# Designing a minibinder for ribosomal protein bS20

The surface this binder covers is mostly one long helical stretch, rich in lysine and arginine, with exposed leucine and isoleucine near its start and another basic patch nearby. It belongs to small ribosomal subunit protein bS20 from Verrucomicrobiota. Our 94-residue minibinder meets it mainly through its first two helices.

Target sequence: MANTKASLKDIRQIEKRTEHNKQVRSRLKTLARKVKAARATGDSDQAKSAARDYIAASDKAAKSSIIHPNKANRHKASVSDLVR

Starting binder: NEELIEMILIGIRIINIPLDEFEEFEDDPDAAEELEGEASEIEAAAQRILAQIAEPEAAGRARSRRFRRATRRFRREVRRFRRERRRQRRRRNQ

Predicted structure:
Amino acid sequence: MANTKASLKDIRQIEKRTEHNKQVRSRLKTLARKVKAARATGDSDQAKSAARDYIAASDKAAKSSIIHPNKANRHKASVSDLVR
Amino acid sequence: NEELIEMILIGIRIINIPLDEFEEFEDDPDAAEELEGEASEIEAAAQRILAQIAEPEAAGRARSRRFRRATRRFRREVRRFRRERRRQRRRRNQ
Repeated sequence: MANTKASLKDIRQIEKRTEHNKQVRSRLKTLARKVKAARATGDSDQAKSAARDYIAASDKAAKSSIIHPNKANRHKASVSDLVR
Repeated sequence: NEELIEMILIGIRIINIPLDEFEEFEDDPDAAEELEGEASEIEAAAQRILAQIAEPEAAGRARSRRFRRATRRFRREVRRFRRERRRQRRRRNQ
């Protein structure tokens, strides 16, 4: 008999990881847009808050191997002025 | 048979996730590497599902209209995924 139950478990795990990875990437895009919008309106408090969230999410995503560490470093550099 | 159909439907969802991401990250070489790793895992999953579909039909459940429809859709999506993956790899290597 084929080992369908074990295969199904593995496939469900892959789906969960793949969907989670996509959600993390989507959140990073949303945070980047929030920073850009807050800079454009001059809302310093909102820009700093969004920048802190963006850095934290970038670091977490790199630690989980969802994005490359080089990409996380570029993300953090792009908002570093807001958190100094 | 219900488990195999579920596996096929999950496979279709998984295959479609990374293709959208390729278009958004064309100009970022690190993004392409990230997605290629994920695409390789998805290809391996697709190969496992295809192997399960190819097993001999010992019971009538494998011949259901629902199973055949899901299988046909899955094979179509796998072909599409493999074509797009080859296109993206060529672009990155050039």

Every structure and binding outcome here is a computer prediction, not a measurement. Each step makes substitutions in the best design so far, and they carry forward only if predicted binding improves.

## Step 1: p.Glu6Arg

Problem: Binder Glu6, in helix 1, rests against target Leu8 and forms a salt bridge with target Arg12. Is p.Glu6Arg harmful or helpful to the complex?

Solution: Neither; the prediction is roughly neutral. Arg6 puts a positive charge beside target Arg12 at no evident cost, suggesting that the original salt bridge contributes little.

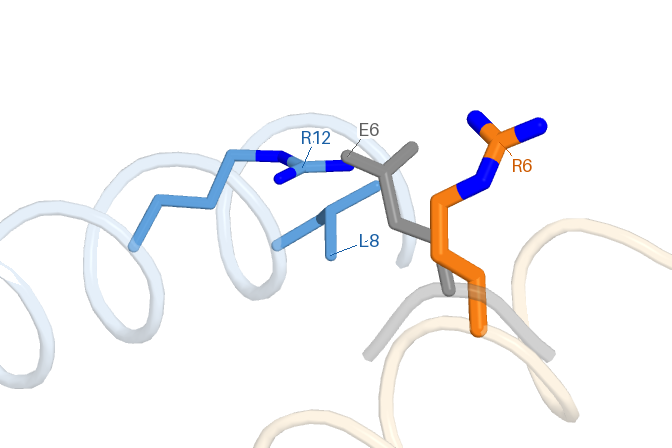
The p.Glu6Arg site with target Leu8 and Arg12, showing the old side chain in gray, the new one in orange and target residues in blue. Only one of the repeated predictions is pictured each time, with dashes for its possible hydrogen bonds; some don't hold up in repeat predictions, and the text doesn't count them.

## Step 2: p.Ile14Lys and p.Ile42Leu

Problem: Binder Ile14, in helix 1, lies against the target's own Ile14 and Glu15, while binder Ile42, in helix 2, grazes target Thr18. Is p.Ile14Lys with p.Ile42Leu affinity-enhancing, affinity-reducing or neutral?

Solution: Strongly affinity-reducing, by prediction. The binder can no longer be placed reliably, so its new contacts are unknown. Burying a lysine in a hydrophobic patch could be costly, but either substitution may be responsible.

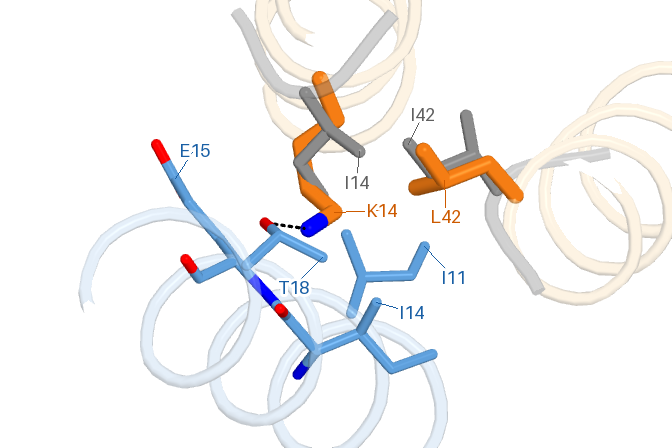
The p.Ile14Lys and p.Ile42Leu sites with target Ile11, Ile14, Glu15 and Thr18.

## Step 3: p.Leu35Val

Problem: Binder Leu35, in helix 2, only just reaches target Arg25. Is the p.Leu35Val variant worse at binding than the best design so far?

Solution: No, it is predicted to be equivalent. The shorter valine makes no consistent target contact, and there was probably little to lose.

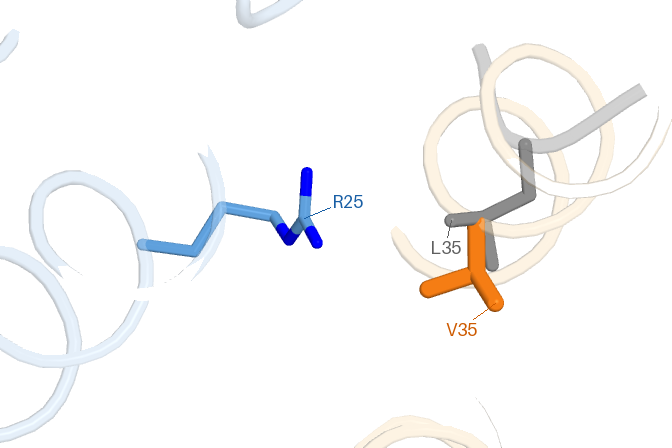
The p.Leu35Val site with target Arg25.

## Step 4: p.Asp20Glu and p.Asp30Asn

Problem: Binder Asp20, in helix 1, pairs with target Lys22, and binder Asp30, in helix 2, with target Arg74. A colleague thinks p.Asp20Glu with p.Asp30Asn weakens binding. Does it?

Solution: No, modelled binding is comparable. Glu20 keeps its salt bridge, while the uncharged Asn30 merely brushes target Arg74. Binder Asp28 also loses its bridge to that arginine, so pairing with it appears dispensable here.

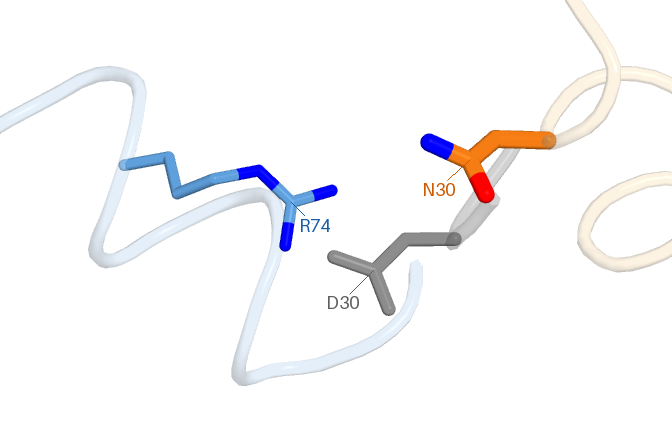
The p.Asp30Asn site with target Arg74, the old binder overlaid on the new pose.

## Step 5: p.Glu3Lys and p.Glu55Trp

Problem: Binder Glu3, early in helix 1, touches target Lys5 and Leu8; the binder's loop residue Glu55 skims target Ala2. Do p.Glu3Lys and p.Glu55Trp together harm or help the complex?

Solution: Neither, according to the prediction. Lys3 still touches target Leu8, and Trp55 settles against target Met1. Contact with a probably mobile chain end may be worth little.

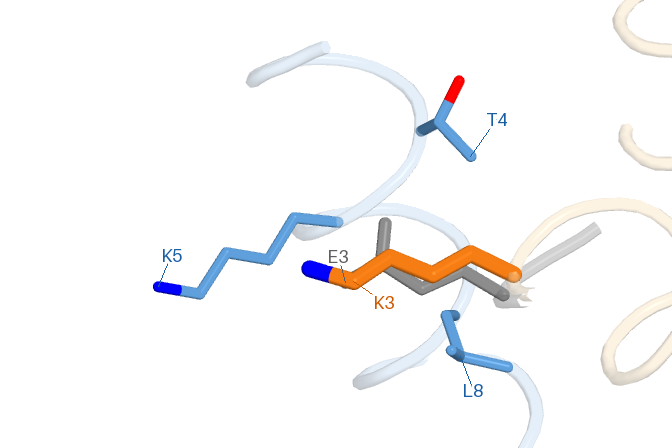
The p.Glu3Lys site with target Thr4, Lys5 and Leu8.

## Step 6: p.Glu3Gln and p.Leu35Gln

Problem: Binder Glu3 sits against target Lys5 and Leu8, and binder Leu35 lightly touches target Arg25. How would you classify p.Glu3Gln with p.Leu35Gln: enhancing, reducing or neutral?

Solution: Neutral for predicted affinity. Gln3 retains contact with target Leu8, while Gln35 finds no lasting partner. Both positions seem to tolerate an uncharged polar side chain.

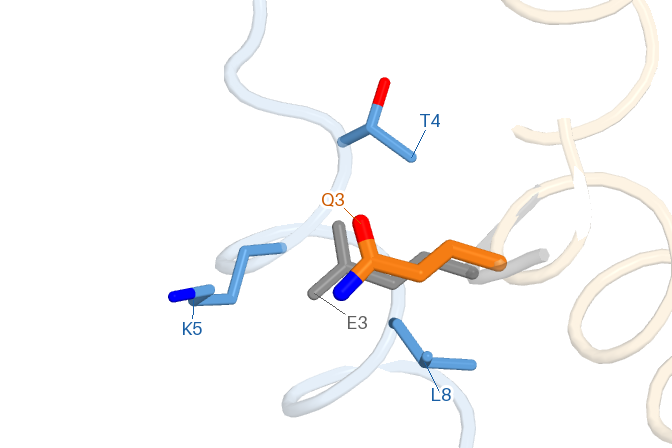
The p.Glu3Gln site with target Thr4, Lys5 and Leu8.

## Step 7: p.Phe22Trp

Problem: Binder Phe22, in helix 1, has no regular contact with the target. Does the p.Phe22Trp variant bind worse than the best design so far?

Solution: No, it is predicted to bind better, and the substitution is kept. Trp22 has no regular target contact either. Elsewhere, binder Ile14 gains contact with target Ile11, and binder Glu24 trades its salt bridge with target Lys29 for a backbone hydrogen bond. The larger ring might adjust how the helices sit, but the contacts do not clearly explain the gain.

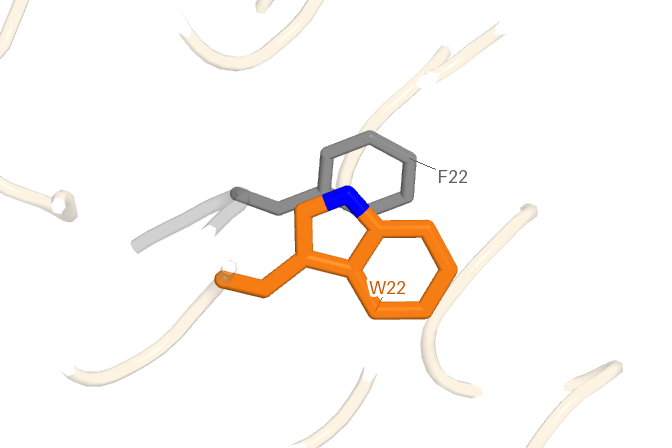
The p.Phe22Trp site, with no target residue near enough to draw.

## Step 8: p.Glu38Lys

Problem: Binder Glu38, in helix 2, hydrogen-bonds to target Asn21 and forms a salt bridge with target Arg25. Is it true, as my colleague suspects, that p.Glu38Lys weakens binding?

Solution: Yes, predicted binding is far weaker. Lys38 brings its positive charge close to target Arg25, probably turning a valuable attraction into repulsion. Charge reversal matters much more here than at binder position 6.

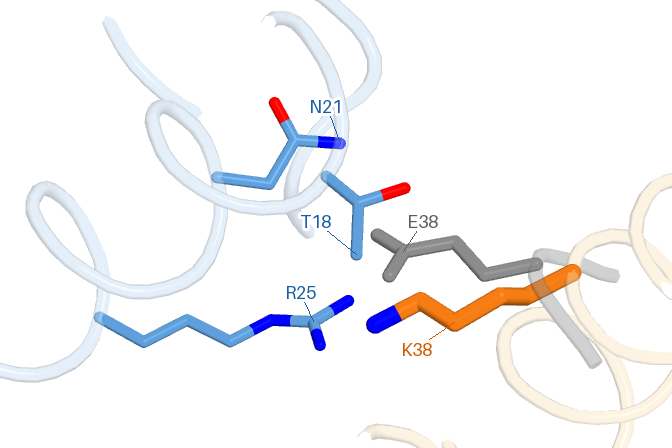
The p.Glu38Lys site with target Thr18, Asn21 and Arg25.

## Step 9: p.Asp30Glu and p.Glu38Asp

Problem: Binder Asp30 now touches target Lys71 and pairs with target Arg74, while binder Glu38 engages target Asn21 and Arg25. Is p.Asp30Glu with p.Glu38Asp harmful or helpful?

Solution: Helpful in the prediction, and both carry forward. Glu30 keeps the bridge to target Arg74. Asp38 preserves its predecessor's polar contacts and, along with binder Ile42, now nestles against target Thr18. A shorter acid may let the helix approach more closely, though this step alone cannot separate the substitutions.

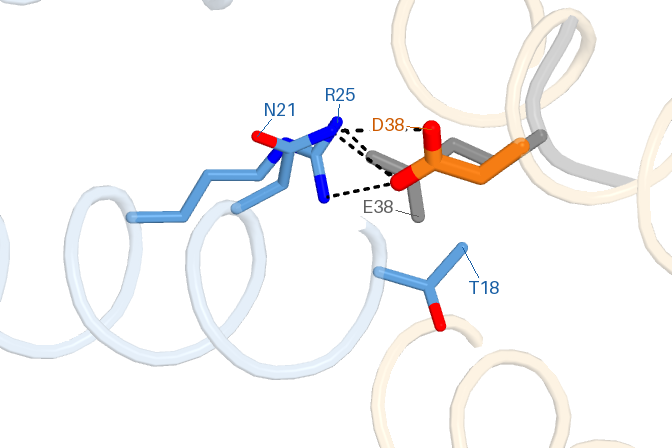
The p.Glu38Asp site with target Thr18, Asn21 and Arg25.

## Step 10: p.Glu30Asp

Problem: Binder Glu30 forms a salt bridge with target Arg74. Is the reversion p.Glu30Asp affinity-enhancing, affinity-reducing or neutral?

Solution: It is computed to be neutral, so Glu30 stays. Asp30 makes the same bridge. Since either acid serves here, the previous gain most likely comes from p.Glu38Asp.

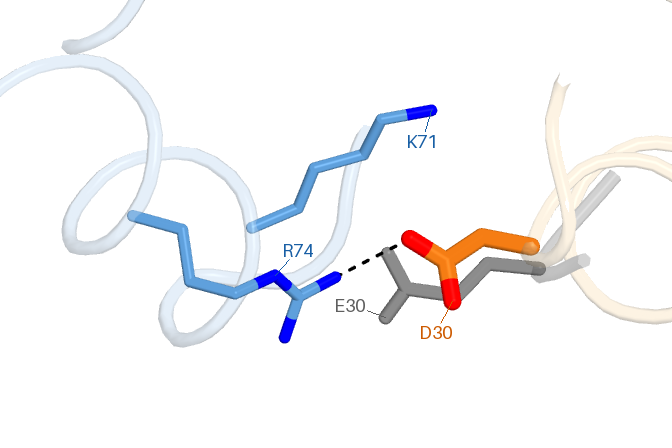
The p.Glu30Asp site with target Lys71 and Arg74.

## Step 11: p.Glu3Gln and p.Ile42Gln

Problem: Binder Glu3 leans on target Lys5, and binder Ile42 on target Thr18. Is a variant with p.Glu3Gln and p.Ile42Gln worse at binding than the best design so far?

Solution: Yes, it is predicted to be much worse. Both glutamines make only glancing contacts, and binder Asp38 loses its packing against target Thr18. Because Gln3 was tolerated in step 6, losing the hydrophobic Ile42 is the likelier cause, though that substitution is not tested alone.

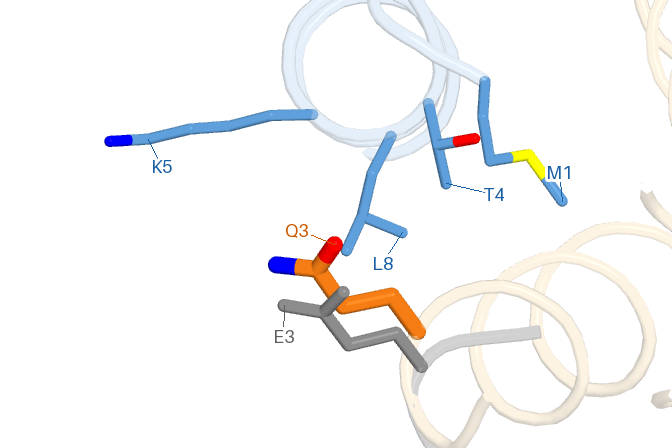
The p.Glu3Gln site with target Met1, Thr4, Lys5 and Leu8.

## Step 12: p.Glu21Tyr

Problem: Binder Glu21, in helix 1, lies against target Lys22 and Arg25, forming a salt bridge with the latter. My colleague expects poorer binding from p.Glu21Tyr. Do you agree?

Solution: Yes, modelled binding is poorer. Tyr21 keeps the packing and hydrogen-bonds to target Arg25, but a neutral hydroxyl is probably an inadequate replacement for a carboxylate among these positive charges.

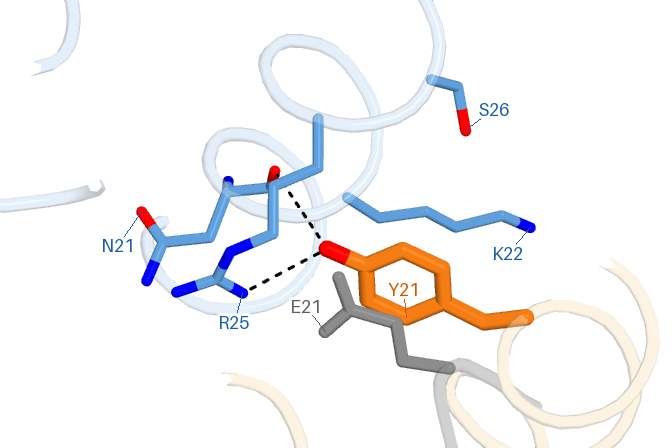
The p.Glu21Tyr site with target Asn21, Lys22, Arg25 and Ser26.

## Step 13: p.Gly11Ala and p.Glu30Met

Problem: Binder Gly11, in helix 1, has no persistent target contact, while binder Glu30 pairs with target Arg74. Do p.Gly11Ala and p.Glu30Met help or harm the complex?

Solution: They are predicted to harm it. Ala11 grazes target Ile11; Met30 gives up the salt bridge and only brushes target Lys71. Removing that charge was tolerated in step 4, so crowding by the new alanine methyl is also plausible. The cause remains unresolved.

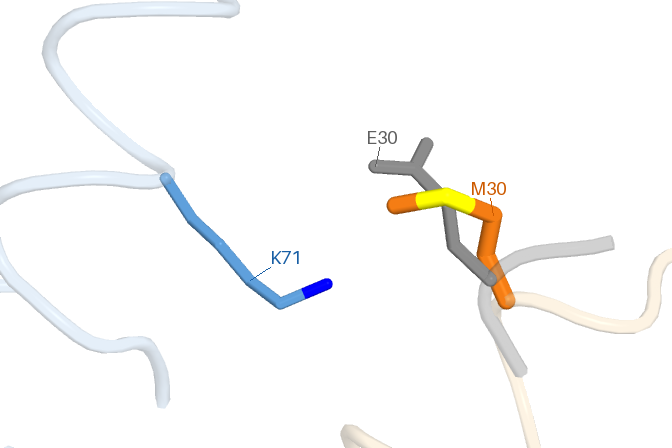
The p.Glu30Met site with target Lys71, the old binder overlaid on the new pose.

## Step 14: p.Glu3Leu and p.Pro18Ile

Problem: In helix 1, binder Glu3 touches target Lys5, and binder Pro18 has no stable target partner. Would you class p.Glu3Leu with p.Pro18Ile as enhancing, reducing or neutral?

Solution: Predicted affinity is enhanced, and both are kept. Leu3 rests on target Thr4, while Ile18 still lacks a partner. Binder Glu34 gains a salt bridge with target Arg25 and contact with target Ile67. Leucine may pack better, or removing proline may steady the helix; neither can be credited alone.

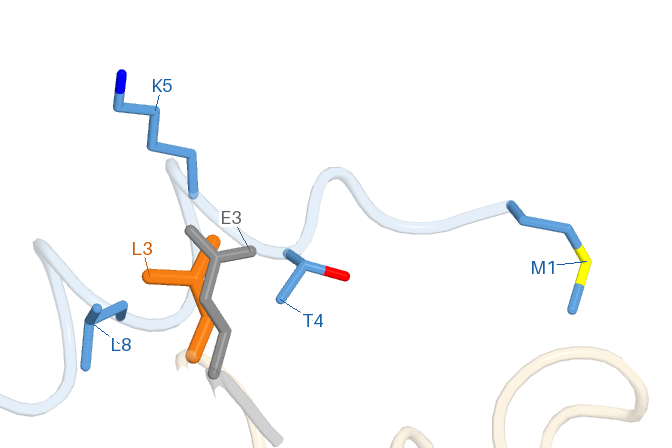
The p.Glu3Leu site with target Met1, Thr4, Lys5 and Leu8.

## Step 15: p.Ile17Arg and p.Glu34Leu

Problem: Binder Ile17, in helix 1, covers target Thr18, Glu19 and Lys22. Binder Glu34, in helix 2, bridges to target Arg25 and Lys71 and touches target Ile67. Does p.Ile17Arg with p.Glu34Leu make binding worse?

Solution: Yes, predicted binding falls. Arg17 pairs with target Glu19 and hydrogen-bonds to target Thr18 and the backbone of target Glu15. Leu34 still touches target Ile67 but cannot form salt bridges, which may account for the loss.

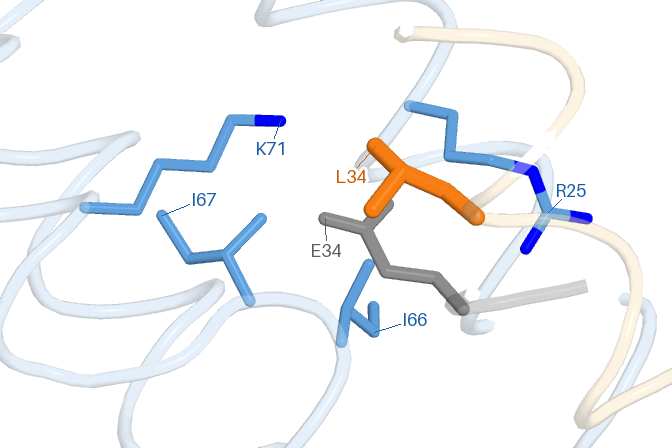
The p.Glu34Leu site with target Arg25, Ile66, Ile67 and Lys71.

## Step 16: p.Ile17Arg

Problem: Binder Ile17 again starts against target Thr18, Glu19 and Lys22. My colleague believes p.Ile17Arg alone weakens binding. What do you think?

Solution: Computed binding is comparable, so Ile17 stays. Arg17 forms salt bridges with target Glu15 and Glu19, apparently offsetting the lost packing. The previous decline therefore points to p.Glu34Leu, alone or in combination.

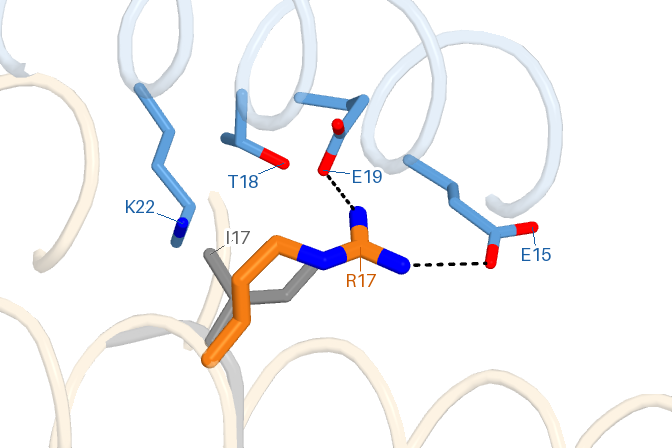
The p.Ile17Arg site with target Glu15, Thr18, Glu19 and Lys22.

## Step 17: p.Ile14Leu and p.Glu21His

Problem: Binder Ile14 meets target Ile14 and Glu15, while binder Glu21 touches target Lys22 and pairs with target Arg25. Is p.Ile14Leu with p.Glu21His harmful or helpful?

Solution: Harmful, as modelled. Leu14 keeps the same neighbours and adds target Thr18. His21 lies against target Lys22 and Arg25 without a salt bridge. Losing the acid would fit step 12, but the changed shape at binder position 14 could also contribute.

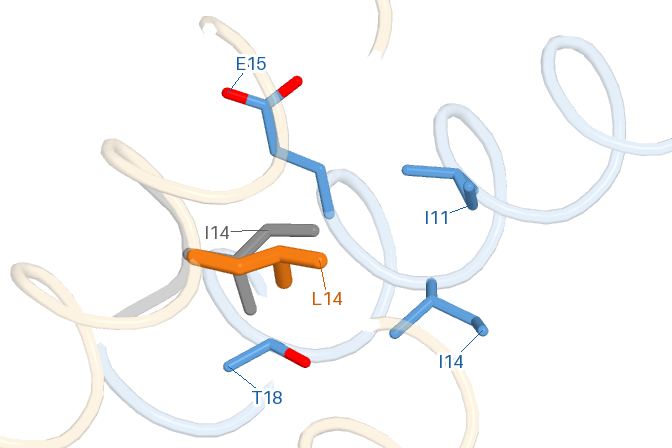
The p.Ile14Leu site with target Ile11, Ile14, Glu15 and Thr18.

## Step 18: p.Glu21Asp and p.Leu35Ile

Problem: Binder Glu21 touches target Lys22 and bridges to target Arg25, which binder Leu35 now also rests against. Is p.Glu21Asp with p.Leu35Ile affinity-enhancing, affinity-reducing or neutral?

Solution: Neutral by prediction, so neither is kept. Asp21 and Ile35 reproduce those contacts, suggesting that charge matters more than length at binder position 21.

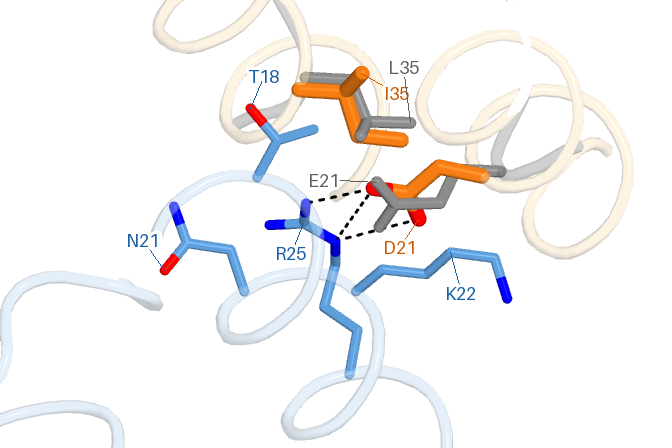
The p.Glu21Asp and p.Leu35Ile sites with target Thr18, Asn21, Lys22 and Arg25.

## The resulting design

The best design overall comes from step 14. It carries p.Glu3Leu, p.Pro18Ile, p.Phe22Trp, p.Asp30Glu and p.Glu38Asp, and is predicted to bind far better than the start, with a confidently modelled interface.

Final binder: NELLIEMILIGIRIINIILDEWEEFEDDPEAAEELEGDASEIEAAAQRILAQIAEPEAAGRARSRRFRRATRRFRREVRRFRRERRRQRRRRNQ

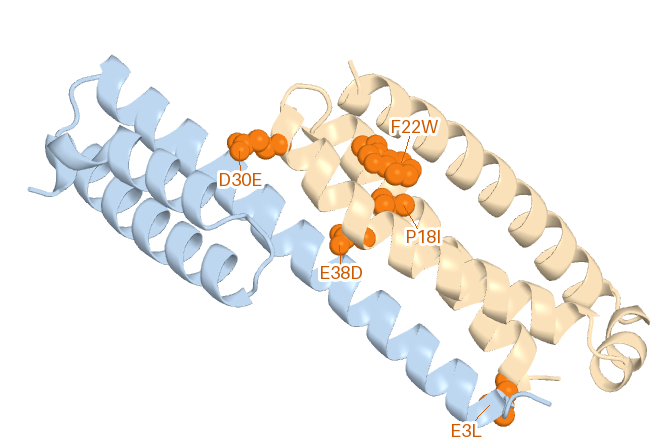
The whole final complex, with the target pale blue, the binder pale orange and side chains that differ from the start as orange spheres.

## What this target wants from a binder

The predictions favor acids around target Arg25. At binder position 38, aspartate appears preferable to glutamate, while either acid serves at position 21. Binder Glu34, which also reaches target Lys71, looks worth preserving.

They also favor a hydrophobic strip along the target helix. Binder Met7, Ile10, Ile14 and Ile49 together cover target Leu8, Ile11 and Ile14, although of these binder positions only 14 is varied. Isoleucine is the safest choice at binder positions 14 and 42: every variant replacing either fares worse, always alongside another substitution. Away from direct contact, the predictions favor binder Trp22, and they favor Ile18 when paired with Leu3 at the interface edge.

Binder positions 6, 17, 30 and 35 each tolerate some change. The things to avoid, by these predictions, are a positive charge at 38, uncharged replacements for the acids at 21 and 34, and probably polar or charged side chains at 14 and 42.